# Side-chain swaps in a nanobody directed at a BsuPI domain

The target was an intracellular proteinase inhibitor BsuPI domain-containing protein from Bacillales, and the sequence used may represent one domain of it. The site consisted mainly of β-strands, together with a short loop.

Target sequence: MKWDGKVTVDVDQATFTFTVKNNSEQPIILEFPTSQSYDYSVYNAQGERVYHFSKGKMFLQALQYKTLNKGEQIQFESIWNYKTNEAERVPAGMYTVNAILTIRKINDTLVHSQPSTTFEFYIPAENTAFK

Starting nanobody (VHH) sequence: QVQLQESGGGLVQPGGSLRLSCAASGFDPIKQPMSWVRQAPGEGREWVSSIASTNTNKYYDDSVKGRFTIARDNVKNTLYLLMDSLKSDDTAVYYCTTLEWVGGSRKLQRVWGQGTQVTVSS

A model of the two together, with the target as the first chain:
Amino acid sequence: MKWDGKVTVDVDQATFTFTVKNNSEQPIILEFPTSQSYDYSVYNAQGERVYHFSKGKMFLQALQYKTLNKGEQIQFESIWNYKTNEAERVPAGMYTVNAILTIRKINDTLVHSQPSTTFEFYIPAENTAFK
Amino acid sequence: QVQLQESGGGLVQPGGSLRLSCAASGFDPIKQPMSWVRQAPGEGREWVSSIASTNTNKYYDDSVKGRFTIARDNVKNTLYLLMDSLKSDDTAVYYCTTLEWVGGSRKLQRVWGQGTQVTVSS
Repeated sequence: MKWDGKVTVDVDQATFTFTVKNNSEQPIILEFPTSQSYDYSVYNAQGERVYHFSKGKMFLQALQYKTLNKGEQIQFESIWNYKTNEAERVPAGMYTVNAILTIRKINDTLVHSQPSTTFEFYIPAENTAFK
Repeated sequence: QVQLQESGGGLVQPGGSLRLSCAASGFDPIKQPMSWVRQAPGEGREWVSSIASTNTNKYYDDSVKGRFTIARDNVKNTLYLLMDSLKSDDTAVYYCTTLEWVGGSRKLQRVWGQGTQVTVSS
């Protein structure tokens, strides 16, 4: 199983795409404890967290199951508007995303840790000629 | 403890090529993203290129796209920047940088190398 992430950067937002792929020979069944499928946090160049995706969100409290046969994948998309959870625009610079797949079990076996991926990208200066 | 050491800088003529290396120790390169950042005299630091923790995604600033190539050798634990078609505007100190999980994987800390000088001059 492979959990990976990528980003498309625009002036006013970033689009994150997260992918879980079954690169093994056997089917896998993913168990999610809630309707939440992923979470991520964004960190500034100093390593301080500036955004946490799930903060203040509500999720359906019911088990979810997703099956991936050999070579199958699921993609998730999230748009981040370059603002903290307090709605303050972050400055231009380097940023890091740490993203997790929020599963509890694979094939009825508890995971020791949720799959994680980390990548970084650059946020351009805001278009602020008269702002 | 993560440590980064750049090398491969030097003086080249416009249109020339260089390969920068960044030797990394104290971490598993598959688990961490790595980046090149440059600083010209009298300027702030400018991001150049990044490679994701899994080596699957590579990103470039528009000013170097098509001329620079980032690569990582996981066996040697070394990050590379292949620079082709160098211009005078590429003159800078080039740093490699990464993030390190600290405090039992609860905090990220940025690690910088010491830098290597690239000078493009006729």

All structures described here were computed models, and every binding outcome was a prediction drawn from them rather than a measurement. Residues are numbered sequentially along each chain, not by an antibody scheme.

In the starting model, the binder's CDR2 formed hydrogen bonds with target Asp4, Gly5, Val7 and Thr118. CDR1 met Thr118 and Glu120, while CDR3 reached Tyr43, Ala45, Thr96, Asn98 and Glu120. Framework Trp47 rested against target Met94 and Tyr122. Each mutant carried one swap in the binder and was compared with its parent, the best design up to that point.

## Ala52Val

The Ala52Val mutant, altered in CDR2, ranked worse than the starting design. Alanine had only grazed target Phe119, and with valine the binder could not be placed reliably. The branched side chain may have needed more room than was available.

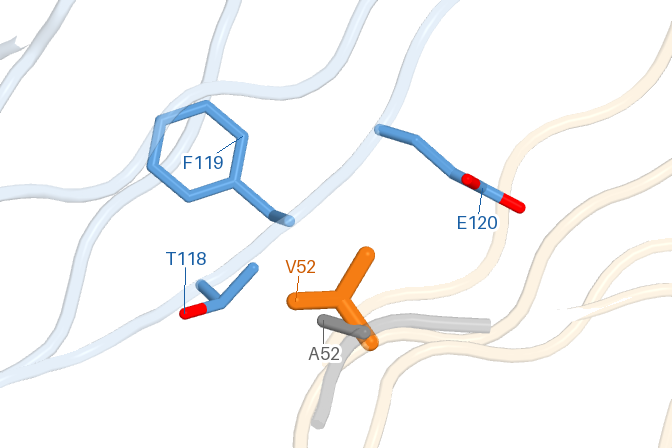
Ala52Val laid onto the parent's pose near target Thr118, Phe119 and Glu120, with the old side chain in gray, the new in orange and target residues in blue. The close-ups each come from a single predicted structure, whose polar contacts are dashed; the text counts only contacts that most of the models share.

## Thr56Asn

Predicted binding was weaker with Thr56Asn, also in CDR2. Threonine had formed a hydrogen bond with target Asp4. Asparagine can donate such bonds too, though with different reach and geometry, but the modeled complex was too uncertain to show what it did.

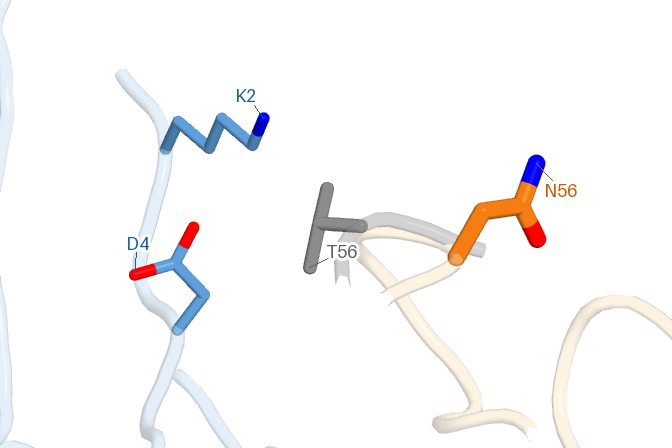
Thr56Asn beside target Lys2 and Asp4.

## Thr56Tyr

Thr56Tyr was inferior by the score. It replaced the small partner of target Asp4 with an aromatic ring whose hydroxyl lies much farther from the backbone. No dependable binding arrangement emerged, and the starting design remained the parent.

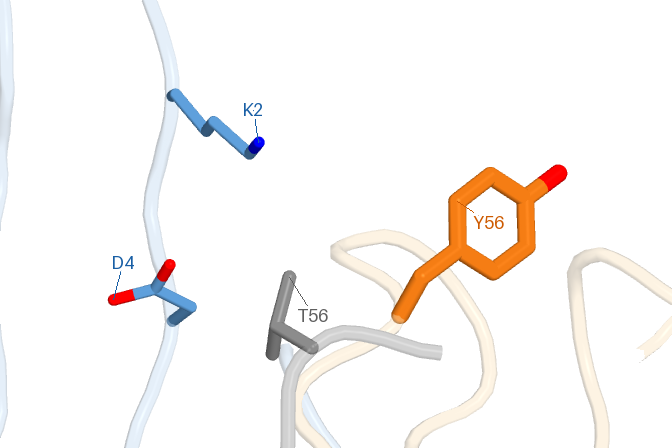
Thr56Tyr beside target Lys2 and Asp4.

## Ser105Arg

The CDR3 swap Ser105Arg was predicted to be beneficial and was carried forward. Neither serine nor arginine kept a consistent contact with the target, so no local interaction explained the gain. Elsewhere, binder Thr54 settled against target Asp4, and binder Thr56 gained a hydrogen bond to target Lys2.

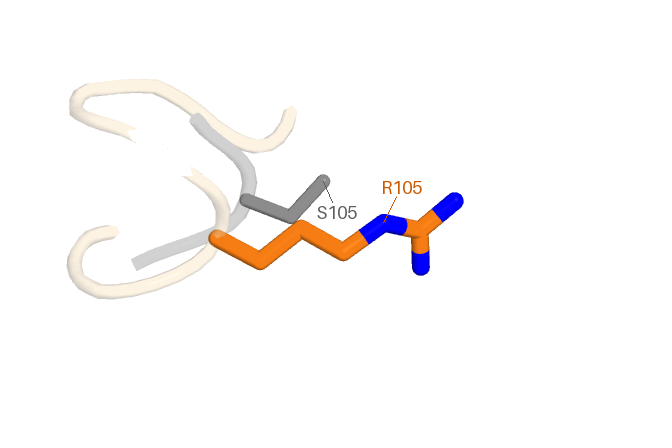
Ser105Arg, with no target residue near enough to be drawn.

## Leu108Ala

Adding Leu108Ala in CDR3 gave a mutant that ranked better and became the parent. Leucine had lain against target Tyr43 and Gly47, whereas alanine touched only Gly47. Binder Ala52 gained packing against target Phe119, while binder Trp101 lost its contact with target Asn98. A shorter side chain may have let CDR3 sit more easily against the target loop.

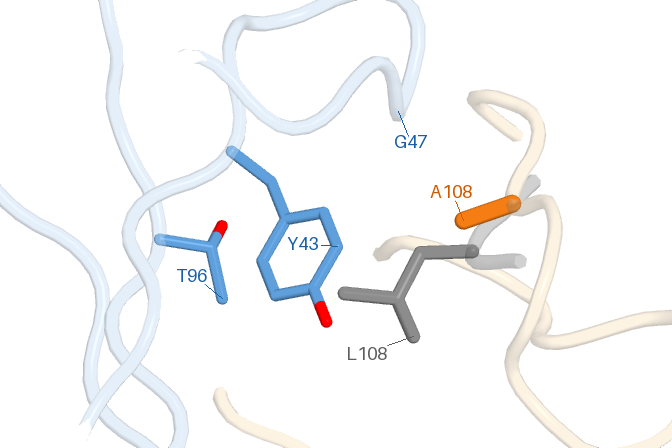
Leu108Ala with target Tyr43, Gly47 and Thr96.

## Ala52Val with Ser105Arg and Leu108Ala

Repeated in this parent, Ala52Val ranked far worse. Alanine now sat against target Phe119, and valine again left the binder's placement uncertain. The larger penalty was consistent with a snug fit that left little space for extra methyl groups.

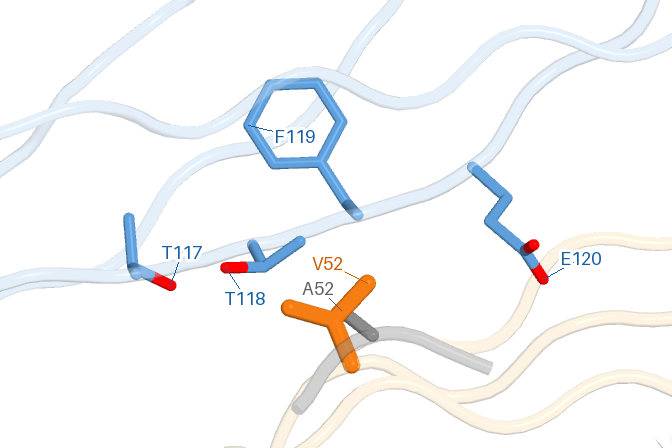
Ala52Val near target Thr117, Thr118, Phe119 and Glu120.

## Thr56Glu

The Thr56Glu mutant was expected to be a weaker binder. The hydrogen bond to target Asp4 disappeared, glutamate found no lasting partner, and binder Asn57 lost its packing against target Lys6. Repulsion from Asp4 may have contributed, but neutral asparagine and tyrosine had also ranked worse, suggesting that threonine's size and hydroxyl placement mattered.

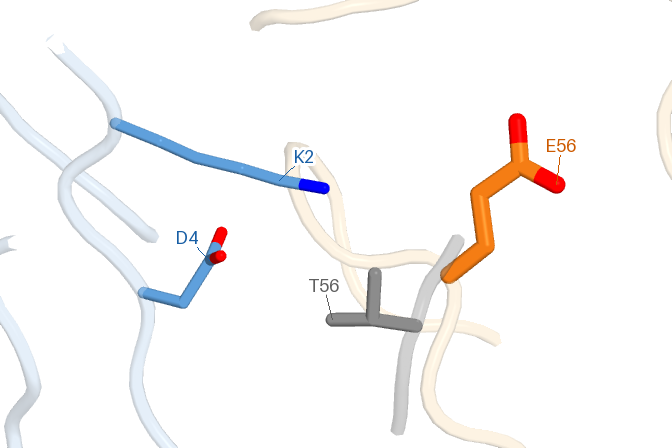
Thr56Glu beside target Lys2 and Asp4.

## Arg105Leu

Arg105Leu was predicted to be deleterious, so arginine stayed. In this parent it brushed target Tyr43, whereas leucine made no persistent contact, although binder Thr56 gained packing against target Asp4. Arginine's advantage over both serine and leucine might have reflected its length or charge, but the contacts offered little evidence.

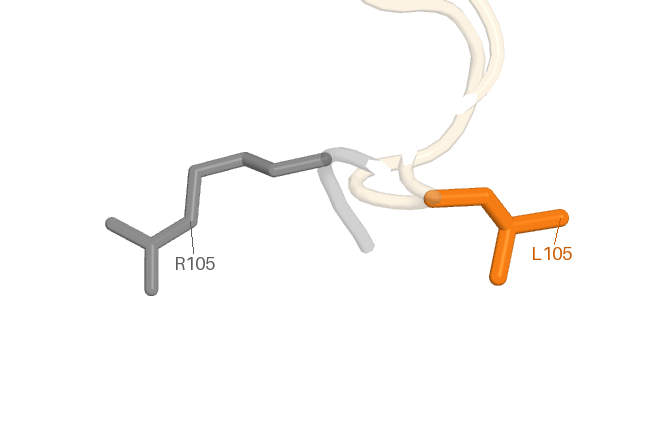
Arg105Leu, with no target residue near enough to be drawn.

## Ser50Ala

With Ser50Ala in CDR2, predicted binding was weaker. Both side chains made only marginal contact with target Glu120. However, binder Tyr59 gave up its packing and hydrogen bond at target Val7 and lay against target Met94 and Tyr122, while binder Arg105 gained a hydrogen bond to target Asn98. The serine hydroxyl may therefore have helped indirectly to position Tyr59.

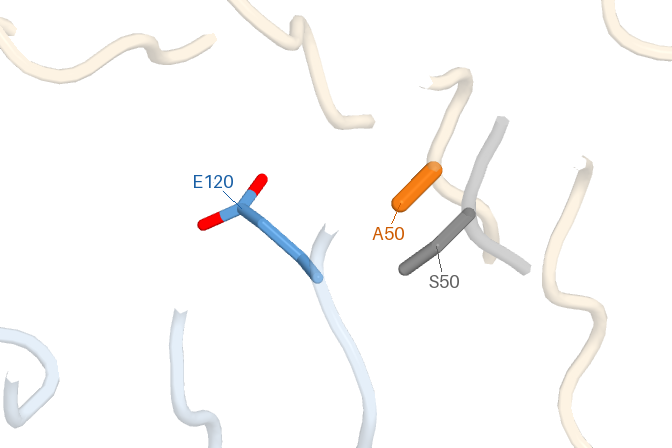
Ser50Ala next to target Glu120.

## Ala52Met

Ala52Met was far inferior by the score. Alanine's contact with target Phe119 gave way to a complex that could not be modeled with confidence. Since flexible methionine fared poorly, as branched valine had, bulk was the likely problem.

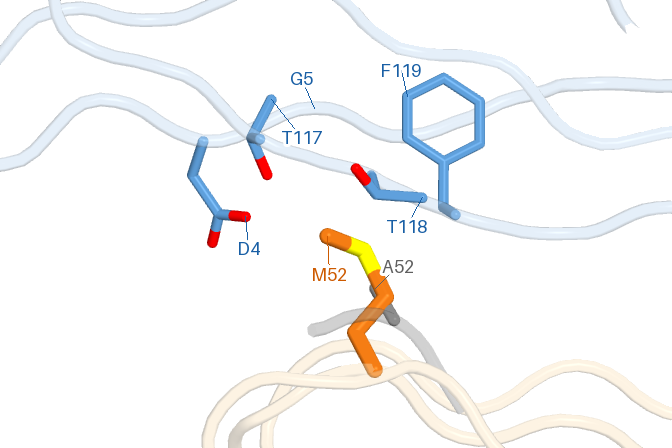
Ala52Met among target Asp4, Gly5, Thr117, Thr118 and Phe119.

## Pro33Ala

The CDR1 mutant Pro33Ala was expected to be a much stronger binder and became the parent, retaining Ser105Arg and Leu108Ala. Proline had contacted target Thr118, Phe119 and Glu120, and alanine kept Thr118 and Phe119. Binder Ser50 now pressed against Glu120, and binder Trp101 regained target Asn98. Removing the rigid ring plausibly let neighboring parts of the binder settle closer to the strands.

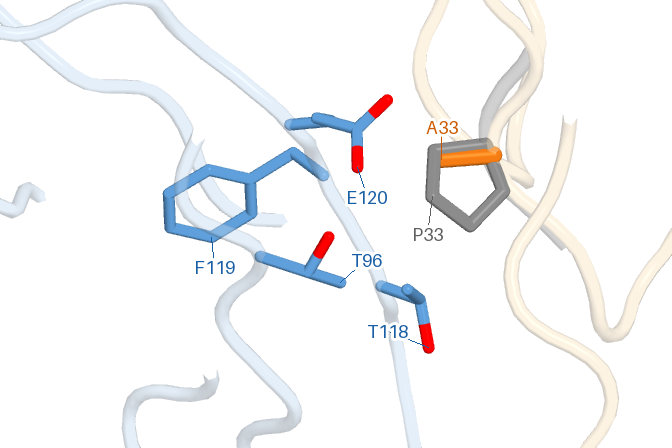
Pro33Ala with target Thr96, Thr118, Phe119 and Glu120.

## Ser50His

Ser50His ranked far worse than the new parent. Histidine kept serine's contact with target Glu120, bonded to its backbone and reached target Met94. Yet binder Val37 lost Met94, binder Trp47 lost target Tyr122, and binder Tyr59 lost its hydrogen bond to target Val7. Both alanine and histidine had thus disturbed Tyr59, suggesting that a small polar residue best supported the surrounding contacts.

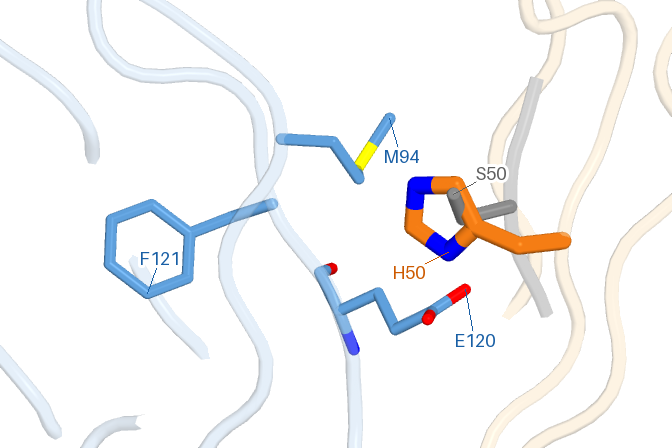
Ser50His near target Met94, Glu120 and Phe121.

## Leu99Tyr

In CDR3, Leu99Tyr was predicted to be strongly deleterious. Leucine had rested on target Gly47 and Thr96, while tyrosine kept Thr96 but exchanged Gly47 for packing and a hydrogen bond at Thr118. Binder Val37, Trp101 and Ala108 lost their packing against target Met94, Thr96 and Gly47, respectively, although binder Ala33, Lys107 and Arg110 gained contacts. The larger ring apparently rearranged the interface at a cost that the new interactions did not repay.

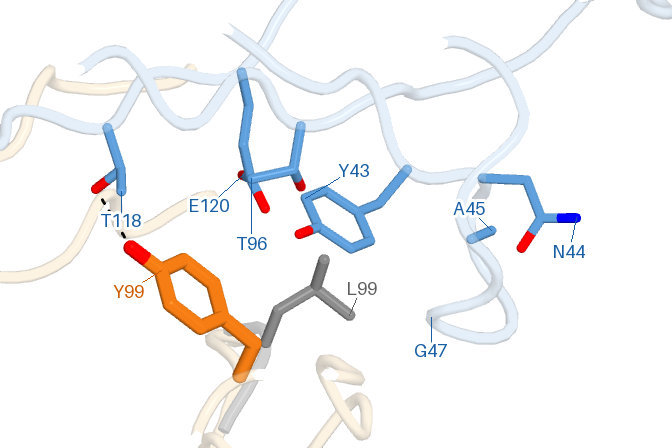
Leu99Tyr amid target residues including Tyr43, Gly47, Thr96 and Thr118.

## Thr54Lys

Predicted binding was much weaker after the CDR2 swap Thr54Lys. Threonine had both touched and hydrogen-bonded to target Asp4. Despite its complementary charge, lysine bonded instead to the backbone of target Ser116. Binder Thr56 also lost its bond to Asp4, and binder Asn57 its packing against target Lys6. Lysine was probably too long for this short-range network.

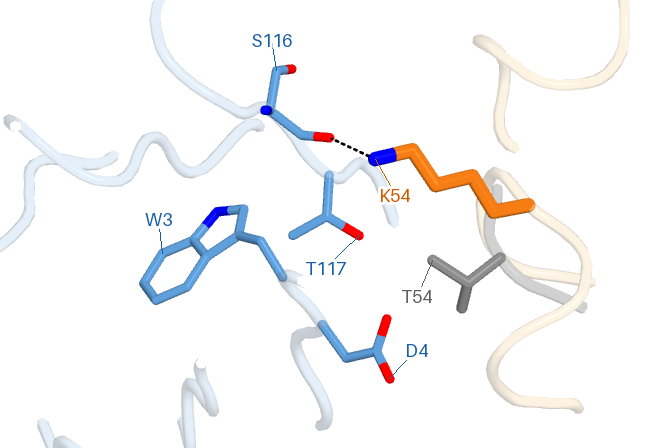
Thr54Lys with target Trp3, Asp4, Ser116 and Thr117.

## Arg110Ile

The CDR3 mutant Arg110Ile was far inferior by the score. Arginine had formed a salt bridge with target Glu120 and a hydrogen bond to the backbone of target Ala45. Isoleucine's side chain can supply neither, which may explain why the mutant had no well-defined placement.

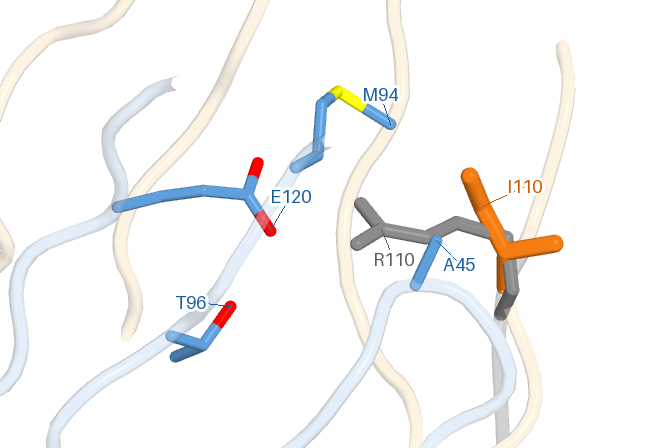
Arg110Ile laid onto the parent's pose near target Ala45, Met94, Thr96 and Glu120.

## Thr54Ser

Thr54Ser was predicted to be roughly neutral, and the parent was kept. Serine preserved the hydrogen bond to target Asp4 without threonine's packing, and binder Thr56 gained a bond to target Lys2. Taken with the lysine result, this suggested that a hydroxyl close to the backbone mattered more than the methyl group.

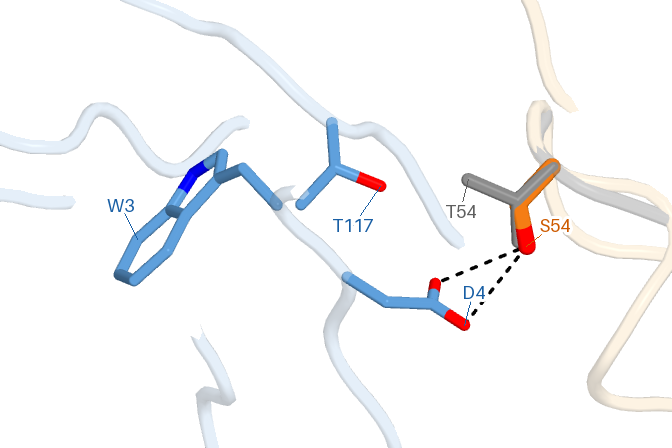
Thr54Ser beside target Trp3, Asp4 and Thr117.

## Ser53Leu

Ser53Leu, in CDR2, ranked far worse. Serine had nestled against target Thr118, bonding to its backbone through both main chain and side chain, and had also hydrogen-bonded to target Thr117. The leucine mutant gave no trustworthy complex, plausibly because it removed the hydroxyl and crowded the backbone pairing.

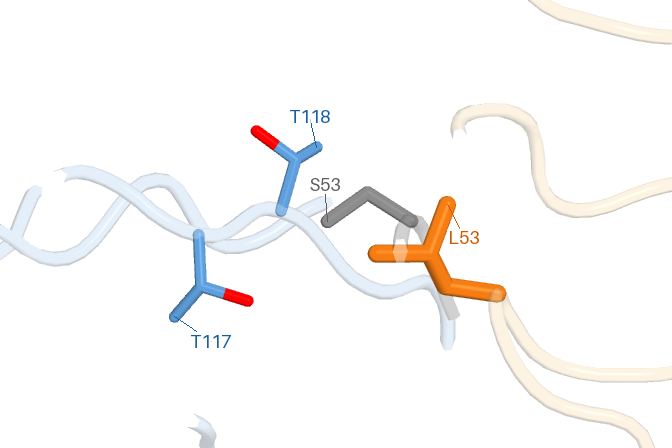
Ser53Leu next to target Thr117 and Thr118.

## The design carrying Pro33Ala, Ser105Arg and Leu108Ala

The best design combined Pro33Ala, Ser105Arg and Leu108Ala. It ranked far better than the starting nanobody, and its interface was predicted with confidence.

Final sequence: QVQLQESGGGLVQPGGSLRLSCAASGFDPIKQAMSWVRQAPGEGREWVSSIASTNTNKYYDDSVKGRFTIARDNVKNTLYLLMDSLKSDDTAVYYCTTLEWVGGRRKAQRVWGQGTQVTVSS

In this model, binder Ala108 formed a backbone-to-backbone hydrogen bond with target Gly47. Binder Arg105 lay against target Asn98 and bonded through its own backbone to target Tyr43.

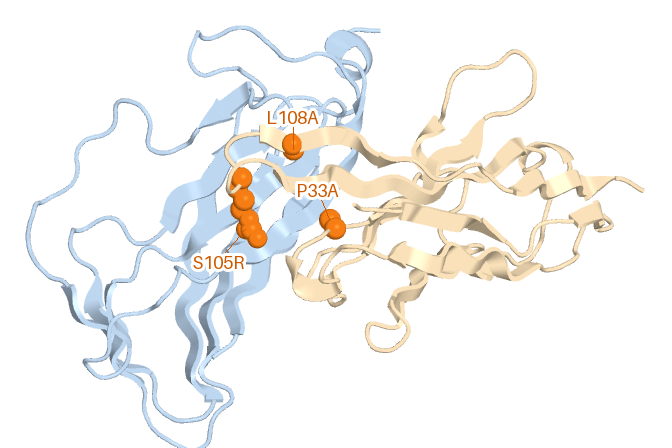
The whole final complex, with the target in pale blue, the binder in pale orange and side chains that differ from the start as orange spheres.

## What the predictions favored at this site

Against the target strand from Thr117 to Glu120, the predictions favored small binder residues: alanine at 33 and 52, and serine at 50 and 53. Target Asp4 was best met by short hydroxyl-bearing side chains, with threonine or serine at binder position 54 and threonine at 56. In CDR3, the preferred residues were leucine at 99, alanine at 108 and arginine at both 105 and 110, the latter pairing with target Glu120. Binder Ser35, Val37, Trp47, Asn57, Tyr59 and Trp101 also formed part of the modeled interface but were never varied.

The predictions argued against added bulk at binder positions 50, 52, 53 and 99, against longer side chains facing target Asp4, and against replacing either arginine with an aliphatic residue. New hydrogen bonds did not compensate when a swap disturbed the established contacts around it.